The part of this target that the binder covers is a mixed surface: greasy and aromatic side chains exposed along helices, with polar and charged loops beside them. The target is a regulatory protein from Gammaproteobacteria, possibly a single domain of it, and the binder is a nanobody, a small antibody domain that grips mainly through three loops, CDR1, CDR2 and CDR3. Both the structures and the effects on binding described here were computed, and none has been tested by experiment.

Target sequence: MNPVEFAVNAVGGQTAAAKICGKSAVAVWKWVQNGRLPRTEYTGKTKYSKLLAEHSNGRFTEKWLLQAANPDKELV

Starting binder sequence: QVQLVESGGGLVQVGGSLRLSCVVSGSDFFLGLMGWYRQAPGKRREMVADIFANNETNYAGSVKGRFTISRDNAKKTSYLQMNNVKPEDTGVYYCRLLDYYDYWGQGTQVTVSS

In silico complex, binder last:
């Protein structure tokens, strides 16, 4: 299970996450498949990680999700 | 880099108790979902317990009421308290941290004997 899949499940699934973020279910599905958030999260243009963390009842934090789902993950 | 080190495994009699510990060390990680899994010979690794950042917990049905997961974020440690152990609890117990990568410990053997 990747970190994006965990976060999406923690807020109630892909449809719920899509509603929270104001995005289509397909967009959320792509995030889950890739295990990454869009680069706009890291430039500050979008705040999906903040919205998801706020709706998770503290199951994870924004900082955790940004780090765990970073598209520039190192291969280790 | 991140390392997970289990301790506290060993031999325990049926009906007895054992406490497992998992210490997370290294740098550049956040404590998210932590968990314990186990693997008996010839079986797939199975979830035993998970604990979220807000201390919510989930347990496998086979261990509910007997095992308790907890965490101490200041010590970067998770614990699995195993009470009233049964022969079917025998196996290798692995701690897990879901973070930047999905991190696993090397495992600690628990053997329940009569």
């Amino acid at each position: 299970m990747n970190p994006v899949e965990f976060a999406v499940n923690a807020v109630g699934g892909q449809t719920a996450a899509a509603k929270i973020c104001g995005k289509s279910a397909v967009a959320v599905w792509k995030w889950v498949q890739n295990g990454r958030l869009p680069r706009t999260e890291y430039t500050g243009k979008t705040k999906y990680s903040k919205l998801l963390a706020e709706h998770s009842n503290g199951r994870f934090t924004e900082k955790w999700l940004l780090q765990a789902a970073n598209p520039d993950k190192e291969l280790v | 880099q991140v390392q997970l080190v289990e301790s506290g495994g060993g031999l325990v009699q049926v009906g007895g108790s054992l406490r497992l510990s998992c210490v997370v060390s290294g740098s550049d990680f956040f404590l998210g979902l932590m968990g314990w899994y186990r693997q008996a010979p010839g079986k797939r690794r199975e979830m035993v317990a998970d604990i979220f950042a807000n201390n919510e917990t989930n347990y496998a049905g086979s261990v509910k009421g007997r095992f308790t997961i907890s965490r101490d974020n200041a010590k970067k440690t998770s614990y699995l308290q195993m009470n009233n152990v049964k022969p079917e609890d025998t196996g290798v117990y692995y701690c897990r941290l879901l973070d930047y990568y999905d991190y696993w410990g090397q495992g600690t053997q628990v053997t329940v004997s009569s």

Residues were numbered sequentially along each chain. On the target, P3, F6, K63, W64, Q67 and A68 lay on helices, while M1, R36, N57, G58, R59, N70, K73 and E74 lay in loops. In the starting model, the binder's CDR1 placed F30 against the target's K63, W64 and Q67, and L33 against its F6. CDR2 met the loop around the target's R59 through F52, A53, N54 and E56. CDR3 set L98 against the target's P3, F6 and W64, with Y100 and Y101 reaching towards K73 and E74.

The first candidate carried the substitution Y100L in CDR3. The binder's Y100 had lain against the target's Q67, A68 and K73, and its side chain had hydrogen-bonded to the backbone of K73. The candidate was predicted to bind less tightly than the working design, which stayed as it was. The position of L100 was too uncertain for its contacts to be read. A likely reason is that leucine is greasy but has no polar group with which to replace tyrosine's hydrogen bond.

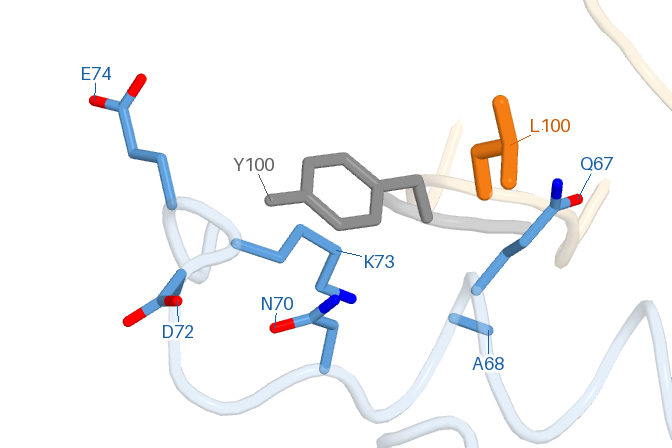
Close-up of Y100L, with the old side chain in gray, the new one in orange and the target's Q67, A68, N70, D72, K73 and E74 in blue. Here and below, any dashes link polar atoms that lie close in one sampled model; the text follows the consensus of the predictions, so the two can differ.

The next candidate moved to CDR2 with N54F. The binder's N54 had sat against the target's G58 and R59, its side chain hydrogen-bonded to the backbone of N57 and its own backbone bonded to that of G58. The model suggested that N54F left affinity for the target far lower than before, so the working design was kept. F54 could not be placed reliably. Phenylalanine is bulky and cannot form asparagine's side-chain hydrogen bond, which probably cost the binder its hold on this loop.

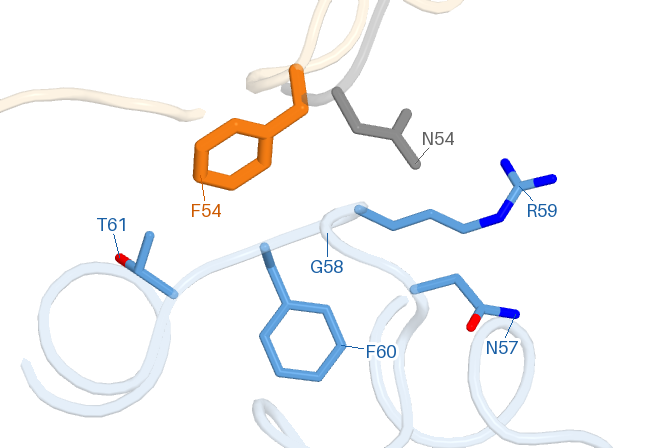
Close-up of N54F beside the target's N57, G58, R59, F60 and T61.

D102S came next, near the end of CDR3, where the binder's D102 had only a marginal contact with the target's M1. With this substitution engineered into the binder, the target was expected to find it a much looser partner, and the working design did not change. S102 had no dependable modelled position. So slight a contact does not explain so large a predicted loss. The aspartate may have mattered within the binder itself, but the contacts cannot show that.

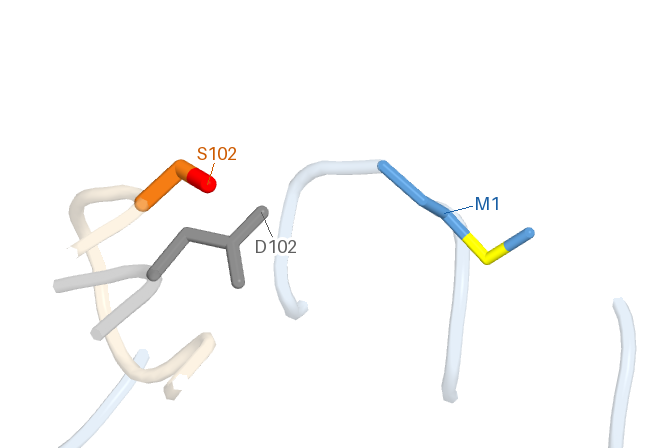
Close-up of D102S and the target's M1.

The following candidate returned to the binder's N54, still bonded to the target's N57 and G58 and resting on G58 and R59, and made it N54I. Its predicted affinity class was badly compromised, and the working design stood. The new side chain again had no trustworthy placement. Isoleucine, like phenylalanine, is a greasy side chain without hydrogen-bonding groups, so the loss of asparagine's polar contact is a plausible cause.

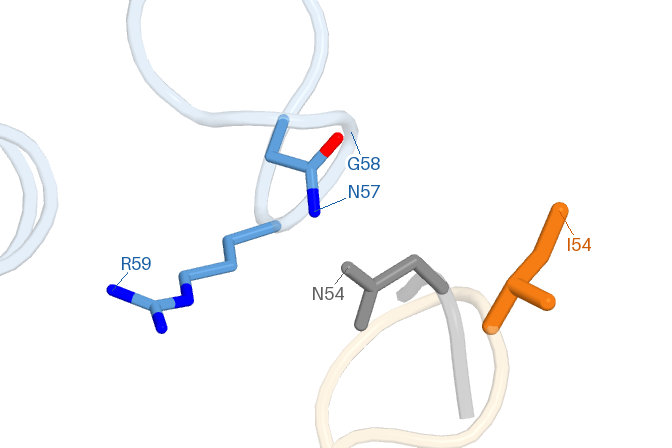
Close-up of N54I, laid onto the earlier design's pose, with the target's N57, G58 and R59.

In CDR1, L33M exchanged one flexible, greasy side chain for another. The binder's L33 had rested against the target's F6. In this variant, the predicted interaction with the target was preserved at about the same strength, and since there was no gain, the working design kept its leucine. M33 still lay against F6. Both residues are hydrophobic and similar in size, which probably explains why the swap mattered so little.

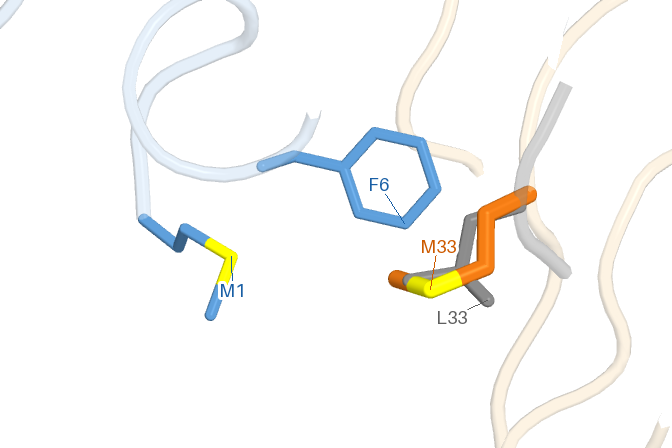
Close-up of L33M with the target's M1 and F6.

N54R then put a long, positively charged side chain where the binder's N54 had held the target's N57 and G58 and lain beside R59. The candidate was predicted to be far looser than the working design, which was retained. R54 could not be located with confidence. Arginine can form hydrogen bonds, so polarity alone was evidently not enough here. Its size, or its positive charge near the target's R59, may have been the problem.

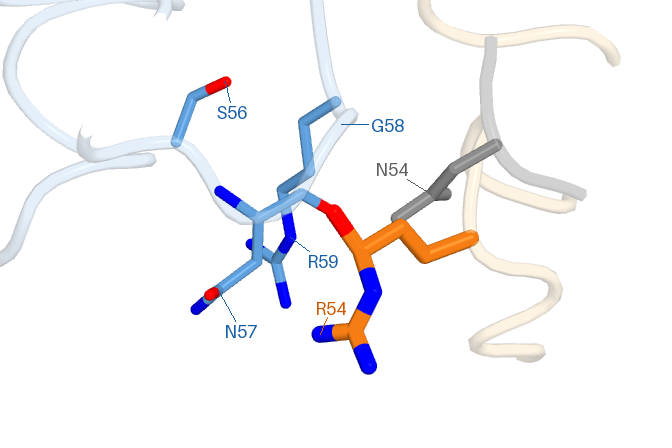
Close-up of N54R with the target's S56, N57, G58 and R59.

Y100D revisited the CDR3 tyrosine that lay on the target's Q67, A68 and K73 and bonded to the backbone of K73. The model suggested that the substitution left affinity far below its earlier level, and Y100 remained in the working design. D100 had no settled position. A negative charge might have been expected to suit the nearby K73, but aspartate is much smaller than tyrosine and probably could not replace its broad packing.

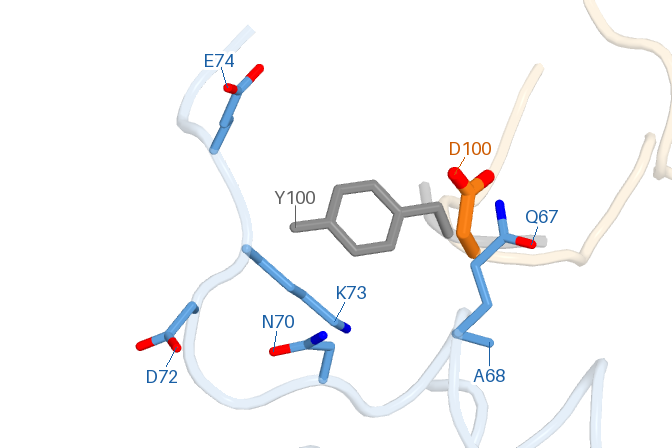
Close-up of Y100D, laid onto the earlier design's pose, with the target's Q67, A68, N70, D72, K73 and E74.

With D28V the walk returned to CDR1. The binder's D28 had touched the target through its backbone, which hydrogen-bonded to Q67. The target was expected to find this candidate a much looser partner, so D28 was kept. V28 was not placed reliably. Valine also has a backbone that could, in principle, make the same bond, so the recorded contact does not explain the loss. Removing the aspartate's charge may have played a part.

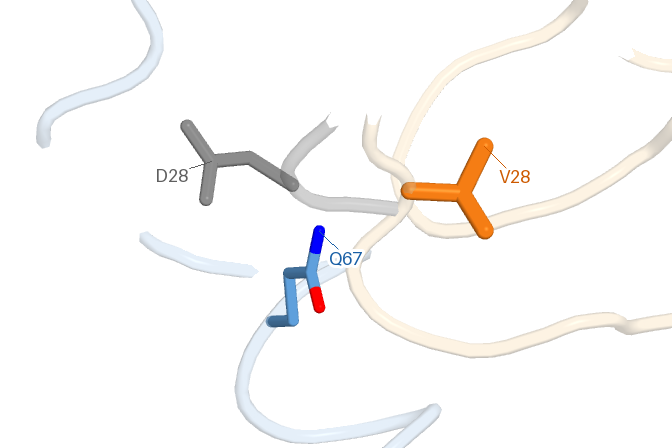
Close-up of D28V, laid onto the earlier design's pose, with the target's Q67.

Y100E tried the longer acid at the position where the binder's Y100 packed against Q67, A68 and K73 of the target and bonded to K73's backbone. Its predicted affinity class was severely compromised, and the working design again kept tyrosine. E100 could not be positioned with confidence. The extra length over aspartate brought no rescue, which suggests that an acidic side chain is a poor substitute for tyrosine here, even with K73 close by.

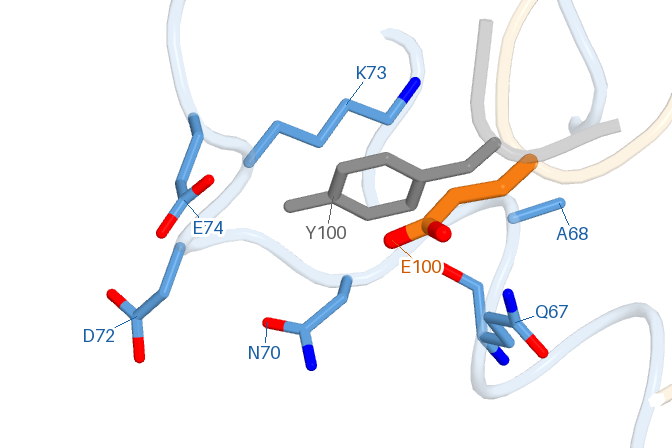
Close-up of Y100E, laid onto the earlier design's pose, with the target's Q67, A68, N70, D72, K73 and E74.

Y100R replaced the same tyrosine, with the same contacts to the target's Q67, A68 and K73, by a long, basic side chain. In this variant, the predicted interaction with the target was strengthened, and R100 was carried forward into the working design. The arginine lay along the target's A68 and K73, and its side chain hydrogen-bonded to the backbone of N70, while the binder's L98 gained contact with the target's M1. Arginine's reach, combined with its ability to hydrogen-bond, probably helped. Attraction between charges is a less likely reason, because K73 is positive too.

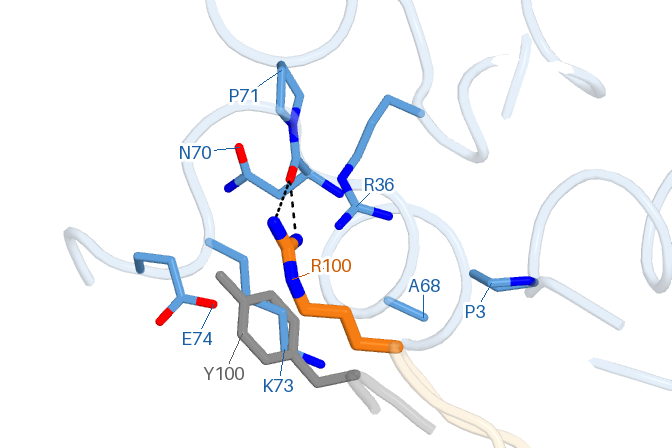
Close-up of Y100R with the target's P3, R36, A68, N70, P71, K73 and E74.

F30Y, in CDR1, added a hydroxyl group to an aromatic ring. The binder's F30 had packed on the target in the starting model, but in the working design as it now stood it held no steady contact. The candidate was predicted to bind more tightly than the working design, and Y30 was carried forward alongside R100. The tyrosine rested against the target's K63, W64 and Q67. An aromatic ring with a polar edge plausibly suits this mixture of aromatic, charged and polar neighbors.

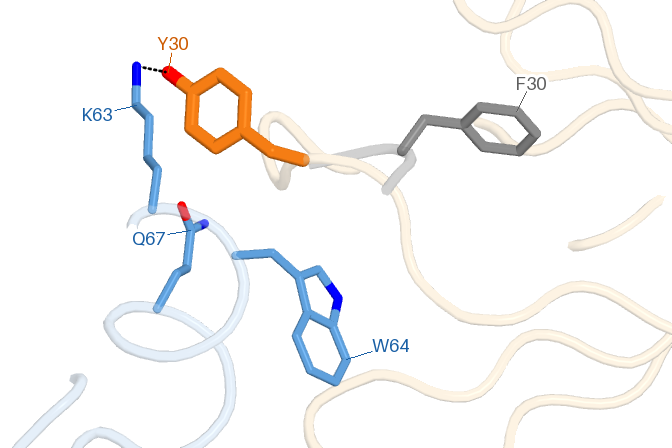
Close-up of F30Y, with the old binder laid onto the new pose, and the target's K63, W64 and Q67.

E56A cut back a CDR2 side chain. The binder's E56 had lain against the target's R59 and formed a salt bridge with it. The model suggested that this substitution left affinity far lower than before, and the working design kept its glutamate. A56 had no reliable placement. Alanine has neither the charge nor the length to pair with an arginine, so losing the salt bridge is the likely reason.

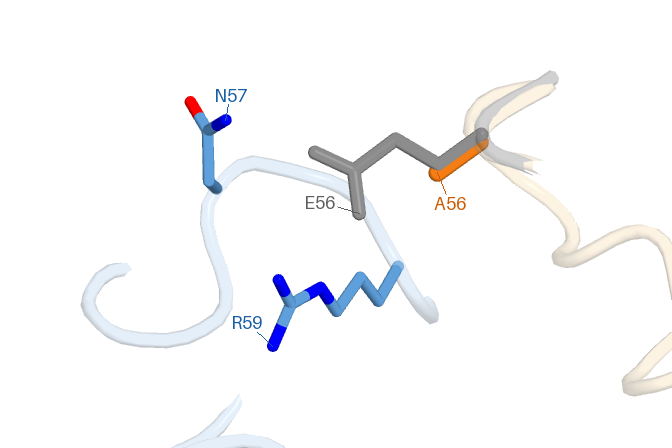
Close-up of E56A, laid onto the earlier design's pose, with the target's N57 and R59.

F29H changed the CDR1 residue just before Y30. The binder's F29 had no steady contact with the target. With H29 in place, the target was expected to find the binder an essentially unchanged partner, so the working design stayed the same. The histidine brushed the target's Q67, while the neighboring Y30 no longer packed there. One faint contact gained and one lost nearby is consistent with little net change.

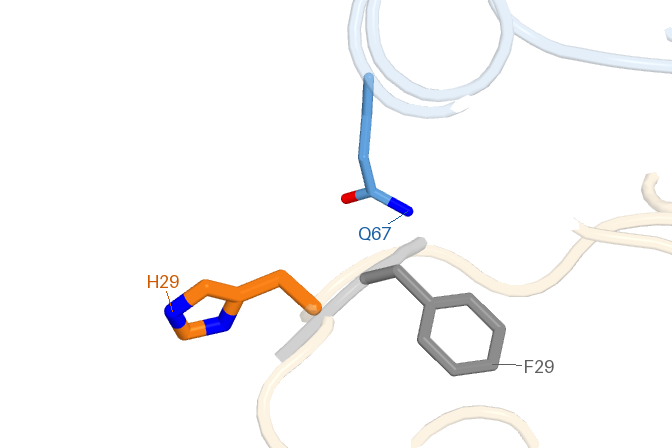
Close-up of F29H with the target's Q67.

L31I, also in CDR1, swapped one greasy side chain for its branched relative. The binder's L31 had only grazed the target's W64. The predicted affinity class improved, and I31 joined R100 and Y30 in the working design. I31 itself still only grazed W64. Elsewhere, the backbones of Y30 and L98 gained hydrogen bonds to the target's Q67 and W64 respectively, and L98 packed against W64, while D99 lost its bond to W64 and R100 its contact with A68. The benefit may have come through a small shift of the loops, but this mixed exchange does not settle the cause.

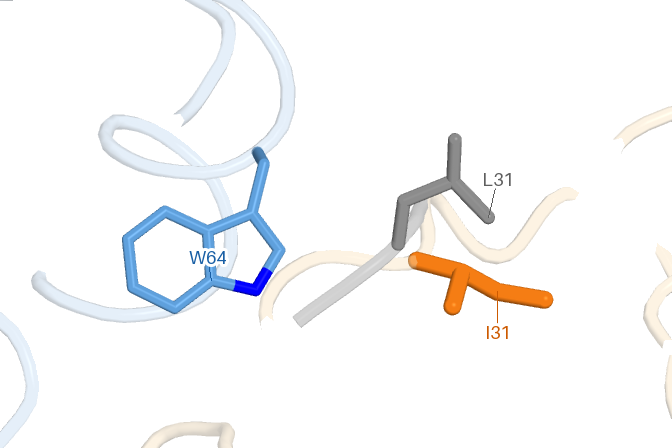
Close-up of L31I with the target's W64.

R100L tested the newly adopted arginine. The binder's R100 now packed against the target's R36, K73 and E74 and hydrogen-bonded to the backbone of N70, despite the like charge of R36 close by. In this variant, the predicted interaction with the target was greatly weakened, and R100 was kept. L100 had no dependable position. As with the earlier leucine at this site, a greasy side chain could not supply the polar contact, which probably contributed.

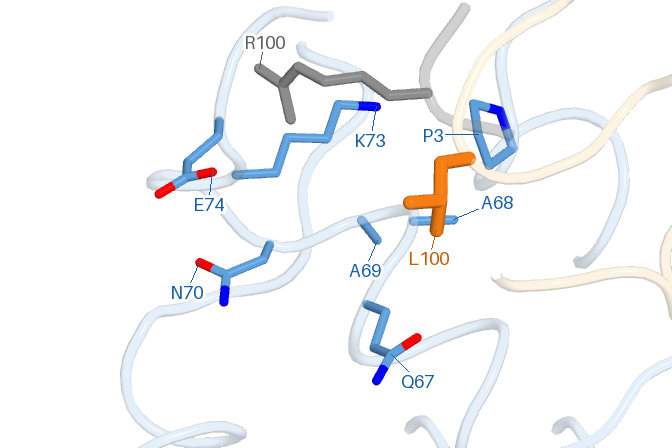
Close-up of R100L with the target's P3, Q67, A68, A69, N70, K73 and E74.

F52V shortened a CDR2 aromatic that packed against the target's F6 and R59. The candidate was predicted to be far looser than the working design, which therefore kept F52. V52 still touched both F6 and R59, but Y30 lost its backbone bond to the target's Q67, E56 its packing on R59, and L98 its packing on W64. Valine is smaller and has no aromatic ring, so it probably filled the space less well and left the surrounding contacts less supported.

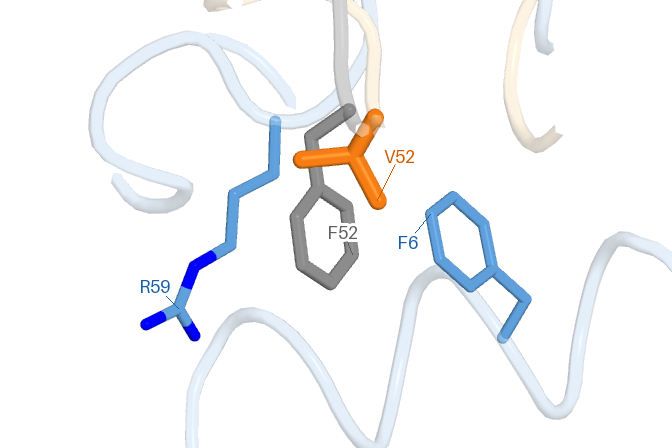
Close-up of F52V with the target's F6 and R59.

The overall best was thus the working design carrying Y100R, F30Y and L31I, predicted to bind far more tightly than the starting binder, with moderate confidence in its modelled interface.

Final binder sequence: QVQLVESGGGLVQVGGSLRLSCVVSGSDFYIGLMGWYRQAPGKRREMVADIFANNETNYAGSVKGRFTISRDNAKKTSYLQMNNVKPEDTGVYYCRLLDRYDYWGQGTQVTVSS

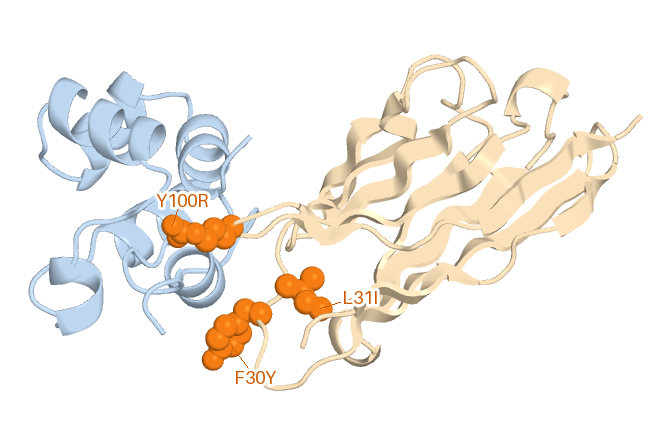
The whole final complex, with the target in pale blue, the binder in pale orange and the side chains that differ from the start shown as orange spheres.

Taken together, the predictions favor a binder that joins a greasy center to well-placed polar contacts. Against the target's F6, they favor a hydrophobic residue at position 33, where leucine and methionine did equally well, and a large aromatic at 52, where valine was much poorer. Beside K63, W64 and Q67, they favor tyrosine over phenylalanine at 30. Isoleucine at 31 also helped, for reasons the contacts leave unclear.

On the loop around the target's N57, G58 and R59, the predictions favor keeping asparagine at 54, since greasy and bulky basic replacements alike fared badly, and an acid at 56 to pair with R59. Near N70 and K73, position 100 appears to want a long side chain that can both pack and hydrogen-bond: arginine did best, tyrosine was next, and leucine and the acids are best avoided. D28 and D102 also look worth keeping, although their contacts do not show why. L98, A53, D99 and Y101 contribute to the modelled interface too, but no substitution tested them, so their importance remains an expectation.